# Fitting a Minibinder to the Surface of AcuB

How do you cover a greasy patch of protein when its rim is lined with acids? Nonpolar side chains gain from being buried, but carboxylates and backbone groups give up their water reluctantly unless they find a new partner. That is the problem posed by our site on the acetoin utilization protein AcuB, from Deferribacterales.

Here is the target: MFVKDWMTKNVITVFPDTKIDTAAYIMLSKNIKHLPVVNSEKELLGIVVKSDIREVMPESTIDKKEDLSDKKPVFVKDIMSNEVVSINENDTLEDALLFIYQGRIGALPVVDDVNRVVGIISRYDILKAMVAIMGLEEPGSRVDVVLEDRPGMLELLAKEFKELDINIISVIVSNTGDKKRIVSIRFDGLFKHKVEEHLKSKGFKIYYPWKS

And here is our starting minibinder, 71 residues long: MLTLKEKVEKILEKPGFSYEELAELYKEAKEEGKDILFFHYARAVLRKVRKKNPGYPEFPELRHEVKKIYN

Folding the sequences together gives this model.
């Protein structure tokens, strides 16, 4: 699970000497909120976001009755964030998730090893990746199994799916506390009852959040 | 005066770097609202140094240890 596999590769960038009017038009016309700022060699210099442009273009500049030749242009370099958080294309998706979550960041510029912009990864791209990784767009059923938090317990569970000849779509392990784990397995939906009865017959405890 | 990036590089590029020294820098960075930038620079430096010395920790381990010492 790597950033390059889930990032938007068709990233639109601007230059430091791009006028903010042009940047605003790009954001509006392309329905995007983030523009990486690059030099002529596509190296990342900064980022400008829609809210930054909105703060610099106050309503009063629109209401002024002065001709345009009297206004000084405002450039992207004048408002951009110079200390931009970015991520490498070969970094893990989990690291991108943590930066976006902890930093409250809407999107990260994605760079290669020489700091050239190769993409952008957004909150929405992370959500898309989670949906795909969890197999939620495929028909399927889910079982939640309580296992001890010790080595080999997941293997014991996986052997039962092999015995049933049922493919696993996804596996998620969560912490319940008390040295136990809930293992959530998503699999073919036509086999839900068969899987549940088989696992019970083998001594596995199935977790039902609505049962005490 | 060194930037946050240069301070992170100075600490992490030394073989056998000090987690305590790194955690002190993290504390300073967090007080300035730069805790995410601190980890961004730390990850970038780790990526570089691990190519030459695979004995360096992976980023999740480094992040855990820094936060553990800070808390």
């Amino acid at each position: 699970m790597f950033v390059k596999d889930w990032m938007t590769k068709n990233v639109i960038t601007v230059f430091p000497d791009t006028k903010i009017d042009t940047a605003a038009y790009i954001m509006l016309s392309k329905n995007i909120k983030h523009l990486p700022v690059v030099n002529s060699e596509k190296e990342l210099l900064g980022i400008v976001v829609k809210s930054d442009i909105r703060e610099v273009m106050p309503e009063s500049t629109i209401d002024k009755k002065e001709d345009l030749s009297d206004k000084k242009p405002v450039f992207v370099k004048d408002i951009m964030s110079n200390e931009v958080v970015s991520i490498n294309e070969n970094d893990t998706l989990e690291d991108a998730l943590l930066f976006i979550y902890q930093g409250r960041i809407g999107a990260l510029p994605v760079v290669d090893d020489v700091n050239r912009v190769v993409g952008i990864i957004s909150r929405y791209d992370i959500l898309k990746a989670m949906v795909a990784i969890m197999g939620l767009e495929e028909p399927g059923s889910r079982v939640d199994v309580v296992l001890e938090d010790r080595p080999g317990m997941l293997e014991l569970l996986a052997k039962e799916f092999k015995e049933l000849d049922i493919n696993i779509i996804s596996v998620i392990v969560s912490n319940t506390g008390d040295k136990k784990r809930i293992v959530s397995i998503r699999f073919d939906g036509l086999f839900k009852h068969k899987v549940e009865e088989h696992l019970k017959s083998k001594g596995f405890k199935i977790y039902y959040p609505w049962k005490s | 005066m060194l930037t946050l990036k240069e301070k992170v590089e100075k600490i992490l590029e030394k073989p056998g770097f000090s987690y305590e020294e790194l955690a002190e820098l993290y504390k300073e960075a967090k007080e300035e609202g730069k805790d995410i930038l601190f980890f961004h620079y730390a990850r970038a430096v780790l990526r570089k140094v691990r190519k030459k010395n695979p004995g360096y920790p992976e980023f999740p381990e480094l992040r855990h240890e820094v936060k553990k010492i800070y808390n």

Every structure and every effect on binding that follows is computed, not measured.

At the start, binder helix 3 runs across the site. Its I36, L37 and F39 cover the area around target V85 and F99, H40 hydrogen-bonds to the backbone of target S86, and R43 and R47 pair with target aspartates. From helix 4, F59 rests on target D95 and F99, and R63 on target L98. Throughout, residues numbered 83 or above are the target's, and the rest are the binder's.

## Trial 1: F59L/P60W

We begin in helix 4 with F59L/P60W, and the design ranks better. Leucine lies against target D95 and F99 as phenylalanine did, while tryptophan, like proline, only grazes D95. Elsewhere R43 reaches target I87, but K34 and L37 lose their contacts with target E83 and V85, respectively. None of this clearly explains the gain. We carry both substitutions forward.

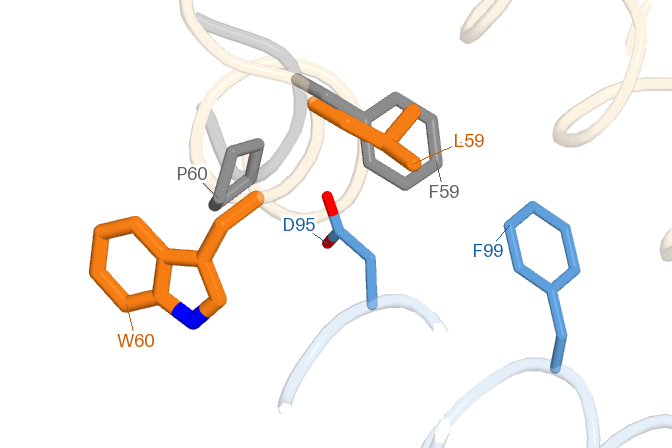
F59L/P60W beside target D95 and F99, with old side chains in gray, new ones in orange and target residues in blue. Dashes in these pictures mark polar contacts in a single prediction; the text goes by what most predictions agree on, which may be fewer bonds.

## Trial 2: H40Q/R43E

Moving to helix 3, H40Q/R43E ranks far worse. Beforehand, H40 bonds to the target's S86 backbone and R43 pairs with target D91. Afterward, the binder cannot be placed reliably, so we have no new contacts to inspect. A glutamate facing D91 would plausibly be repelled, but we cannot separate its effect from the glutamine's.

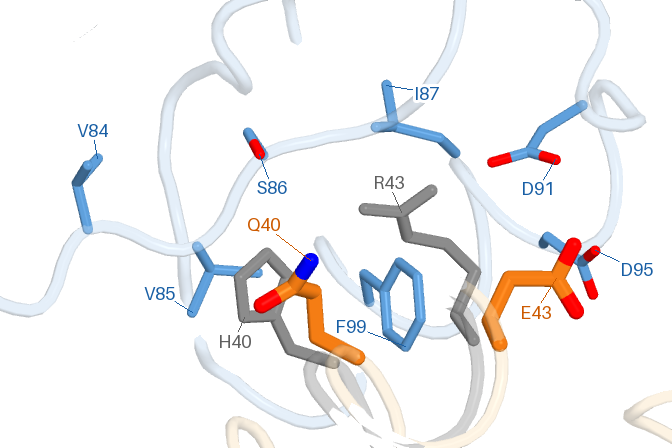
H40Q/R43E with target V85, S86, D91, D95 and F99.

## Trial 3: Y41L/R43K

Y41L/R43K, also in helix 3, underperforms in silico. Leucine gives up the tyrosine's hydrogen bond to target E83 and finds no lasting contact. Lysine forms salt bridges with target D91 and D95, yet loses the arginine's packing against I87 and F99. Either loss could matter, and keeping the positive charge does not rescue the pair.

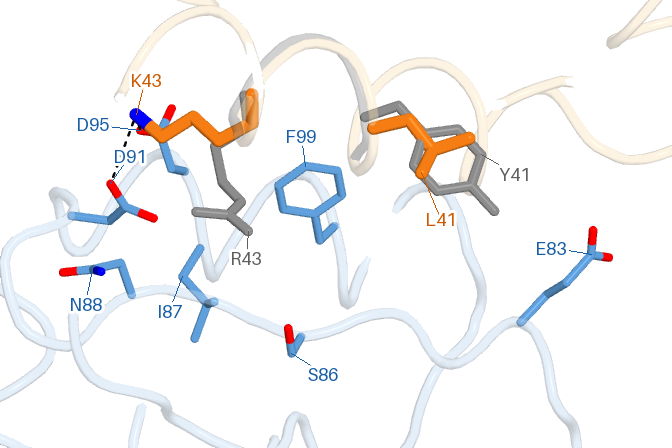
Y41L/R43K near target E83, I87, D91, D95 and F99.

## Trial 4: H40N

With H40N alone, the modelled interface improves. The smaller asparagine keeps the hydrogen bond to the target's S86 backbone and still touches V85 and F99. Around it, R43 gains a bond to that backbone and K34 and L37 recover their earlier contacts, although R47 and L59 lose some. Perhaps a compact amide lets helix 3 settle more comfortably against this loop. This becomes the best design so far.

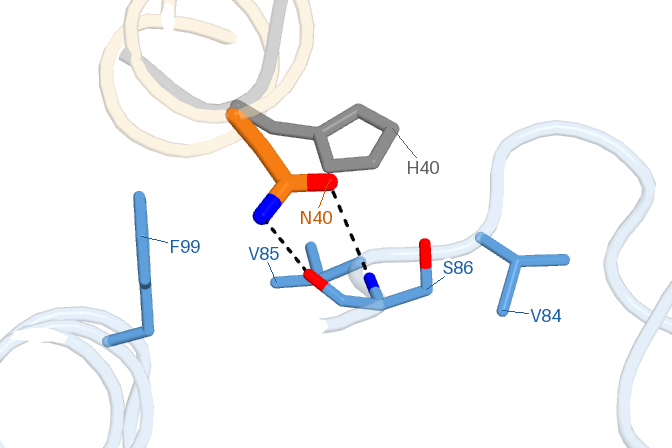
H40N alongside target V84, V85, S86 and F99.

## Trial 5: I36M/F39W

Next comes I36M/F39W in helix 3, which ranks far lower. Methionine trades the isoleucine's contact with target V85 for one with F99, where the tryptophan also sits. Meanwhile L37 leaves V85, N40 leaves F99, and K34 loses its salt bridge to target E83. The longer and bulkier side chains may together crowd F99 and displace their neighbors.

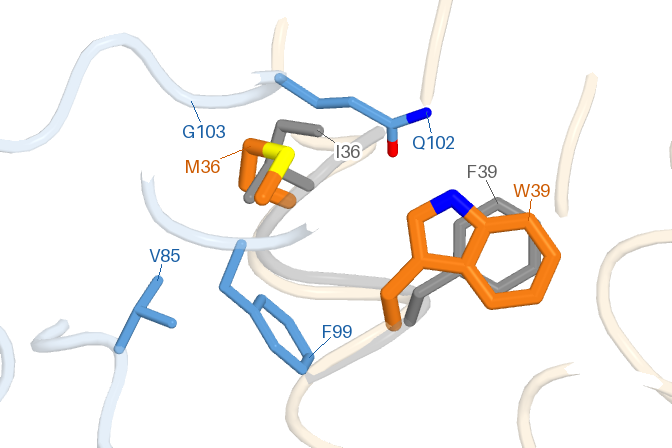
I36M/F39W with target V85, F99, Q102 and G103.

## Trial 6: F39G/R63Y

Under F39G/R63Y, the modelled interface deteriorates sharply. Glycine removes the ring that covered target F99, leaving only a faint contact. In helix 4, the arginine brushed target L98, F99 and Q102, and the tyrosine finds no stable partner. Glycine is a natural suspect, since it also tends to destabilize helices, but this trial does not isolate it.

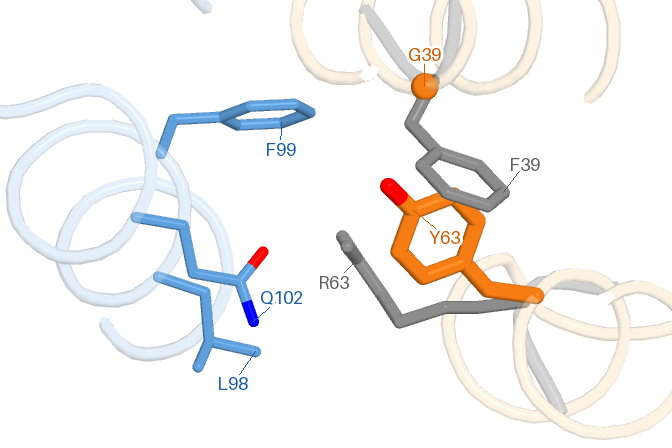
F39G/R63Y opposite target L98, F99 and Q102.

## Trial 7: I36M

Now we see I36M by itself, and it ranks worse. Again position 36 shifts from target V85 to F99 while keeping Q102 and G103, and again L37 lets go of V85. New contacts from N40, L59 and R63 apparently fail to compensate. In this setting, the branched isoleucine seems better shaped to keep V85 covered.

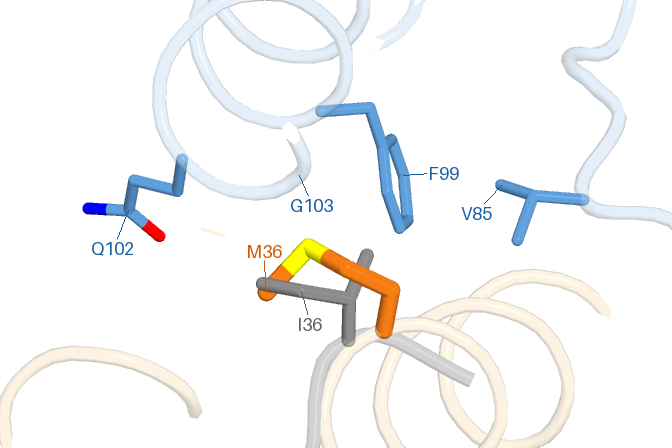
I36M among target V85, F99, Q102 and G103.

## Trial 8: R63L

R63L, in helix 4, is expected to hurt. Arginine only skims target L98, F99 and Q102, but leucine makes no consistent contact at all, possibly because it is too short. Although W60 gains a hydrogen bond to target D95 and R47 a salt bridge to target D113, the design from trial 4 remains the best so far.

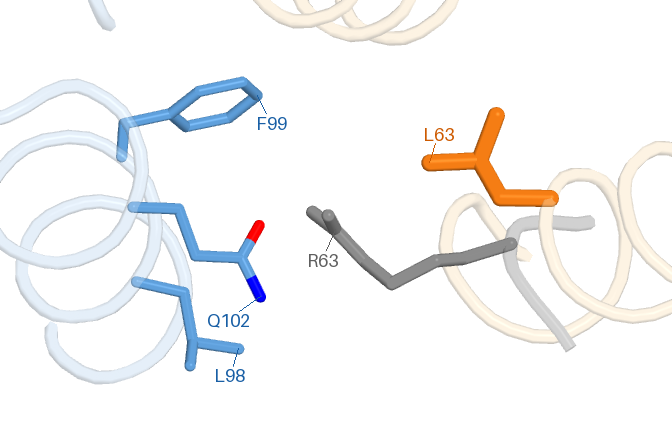
R63L across from target L98, F99 and Q102.

## Trial 9: R43L/R63Y

R43L/R63Y replaces an arginine in each contacting helix, and it outperforms the best design so far in silico. Leucine surrenders the salt bridge to target D91 and the bond to the S86 backbone, and nestles against D91, D95 and F99. Tyrosine now lies on target L98 and Q102 and hydrogen-bonds to Q102, while L59 gains contact with D95 and L98.

An exposed salt bridge often earns little once the cost of shedding water is paid, so closer packing may outweigh it. Notice that the same tyrosine found no partner beside G39 and R43, which suggests that it depends on its neighbors. We keep both substitutions, and they share the credit.

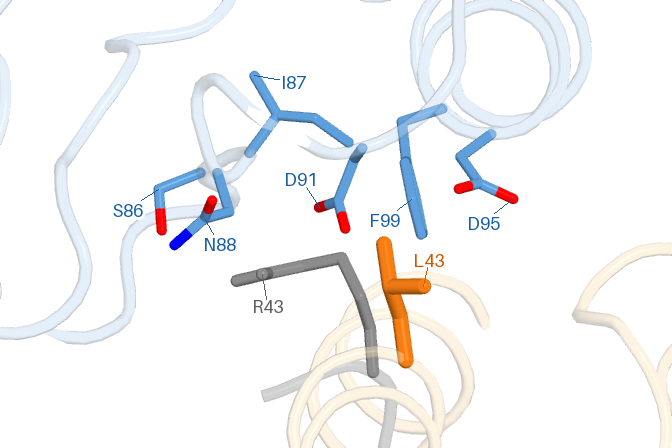
R43L with target S86, I87, N88, D91, D95 and F99.

## Trial 10: I36M

On this new background, I36M ranks about the same as the best design so far. Methionine still abandons target V85 for F99, but now it also reaches L98, as does F39, and L37 stays on V85. That may be why the earlier penalty disappears. With no gain, isoleucine stays.

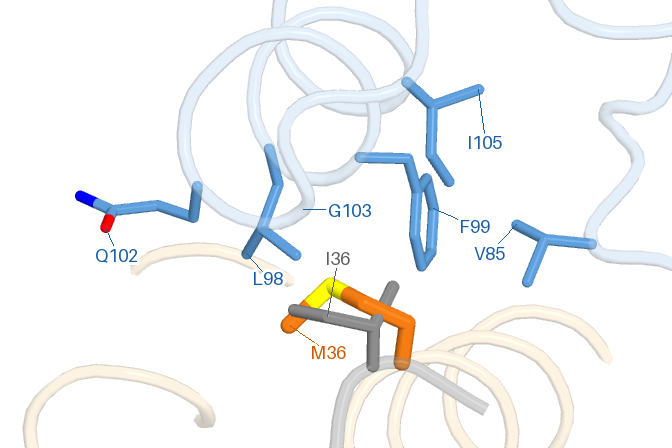
I36M amid target V85, L98, F99, Q102, G103 and I105.

## Trial 11: R47H/L59F

R47H/L59F underperforms by a wide margin in silico. In helix 3, the largely neutral histidine offers hydrogen bonds to target D91 and D113 in place of the arginine's salt bridge to D91. In helix 4, phenylalanine keeps target L98 but loses D95 and F99, and Y63 no longer rests against Q102. Weaker charge pairing and disturbed packing could both contribute.

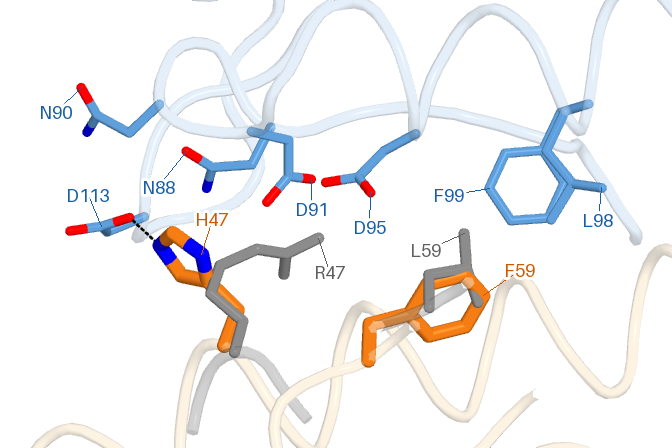
R47H/L59F with target N88, D91, D95, L98, F99 and D113.

## Trial 12: F39W

F39W on its own leaves the ranking essentially unchanged. The larger ring keeps target F99 and extends to L98, while L37 slips off target V85, so gain and loss may cancel. There appears to be room for either aromatic residue in this design, and we continue with phenylalanine.

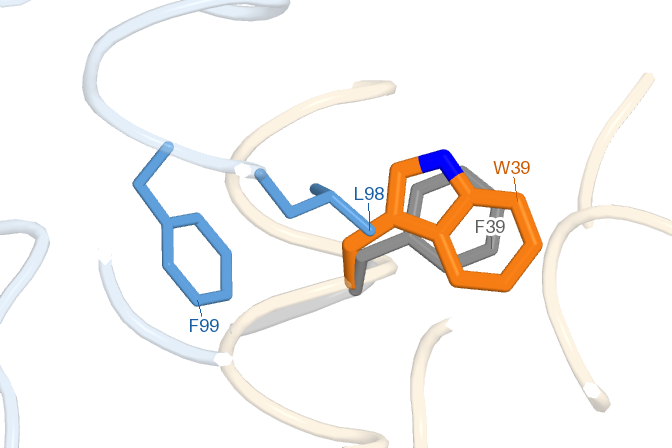
F39W next to target L98 and F99.

## Trial 13: R47T

With R47T, the design ranks lower. Threonine still touches target N88, but the salt bridge to D91 becomes a hydrogen bond. K51 picks up target D113, while F39 loses F99 and Y63 loses its bond to Q102. As with histidine, the likely lesson is that a neutral donor cannot stand in for a long, positive side chain here.

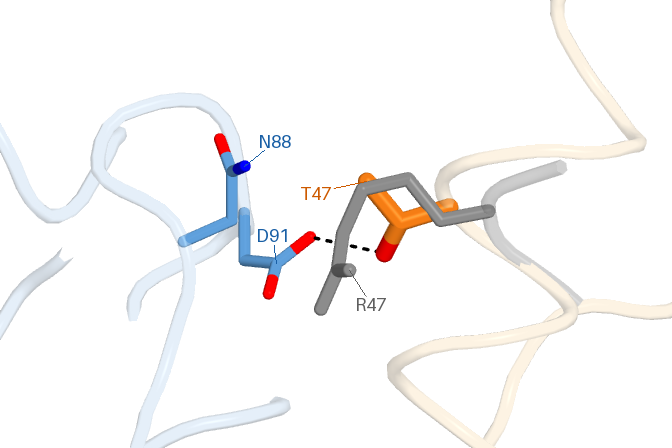
R47T beside target N88 and D91.

## Trial 14: N40S

N40S is expected neither to help nor to hurt. Serine keeps contact with target F99 but loses V85 and the hydrogen bond to the S86 backbone, and I36 takes over from F39 on F99. So that backbone bond seems dispensable, at least with a small, neutral replacement. Asparagine remains in place.

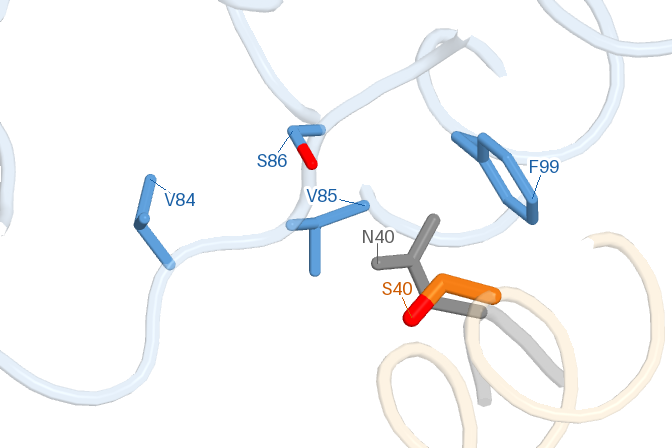
N40S near target V84, V85, S86 and F99.

## Trial 15: R47Y/E58N

R47Y/E58N changes helix 3 and a binder loop, and it ranks far worse. E58 sat close to target E94, so neutralizing it could ease a repulsion, but tyrosine cannot supply the arginine's salt bridge to target D91. No trustworthy arrangement of the complex emerges. Losing R47 would fit the other results at that position, though E58N is never tested alone.

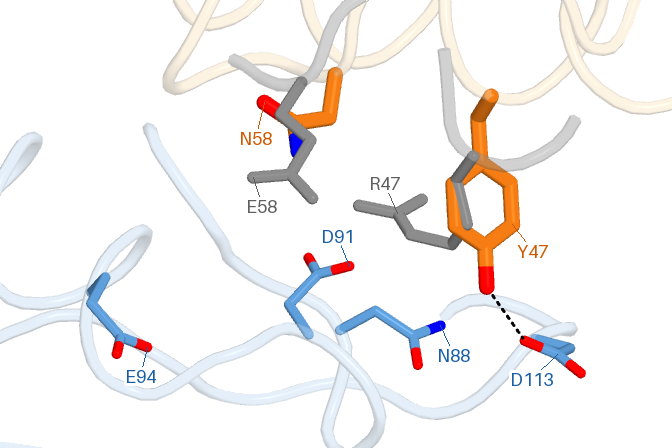
R47Y/E58N with target N88, D91, E94 and D113.

## Trial 16: N40D

N40D is expected to hurt badly. Aspartate has nearly the shape of asparagine and still touches target V85 and F99, but the bond to the S86 backbone goes, and F39 leaves F99. Serine suffered those same losses without penalty, so charge is the likelier cause: a carboxylate now sits against nonpolar residues on an already acidic surface.

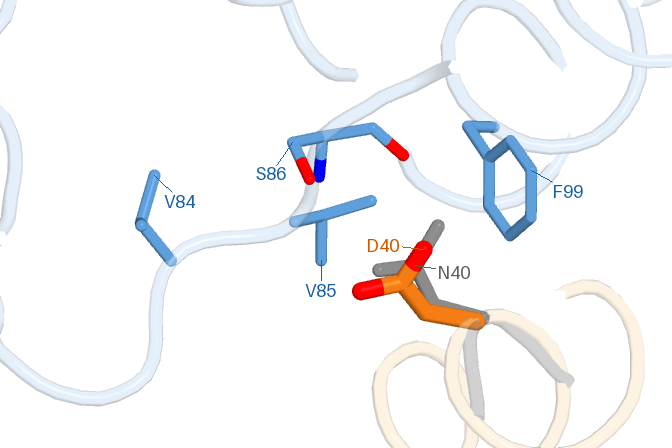
N40D facing target V84, V85, S86 and F99.

## What the target wants

The best design overall comes from trial 9. It carries H40N/R43L/F59L/P60W/R63Y, ranks far better than the start, and has a confidently predicted interface.

Its sequence is: MLTLKEKVEKILEKPGFSYEELAELYKEAKEEGKDILFFNYALAVLRKVRKKNPGYPELWELYHEVKKIYN

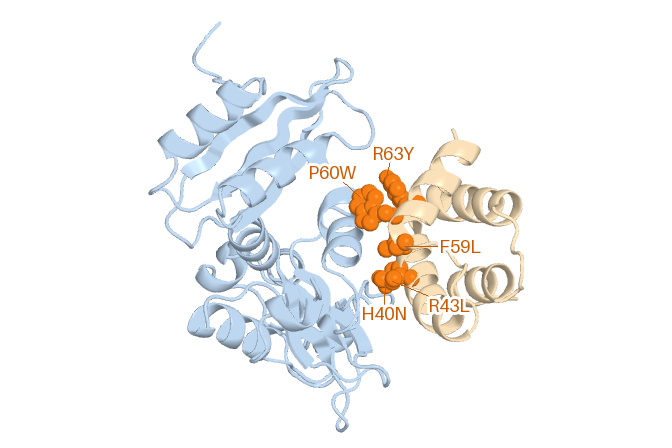
The whole final complex, with the target pale blue, the binder pale orange and the side chains that differ from the start as orange spheres.

So how do we cover this patch? The predictions favor a nonpolar face over target V85, L98 and F99. On binder helix 3, that means isoleucine at 36, supported by L37, and an aromatic ring at 39. Methionine at 36 and tryptophan at 39 are each tolerated in the final design, without benefit. Leucines at 43 and 59 extend this face, W60 meets target E94 and L98, and Y63 combines packing with a hydrogen bond to target Q102. These last four arrived in pairs, so their individual worth is uncertain.

At the rim, the predictions favor a small, neutral, polar residue at 40, either asparagine or serine, and an arginine at 47 to pair with target D91. K34 adds a salt bridge to target E83, though it is never varied. They disfavor aspartate at 40 and neutral replacements for R47, and, on the evidence of paired substitutions only, glutamate at 43 and glycine at 39. The design they prefer covers the greasy center, meets the acidic edge with positive charge, and keeps carboxylates out of the middle.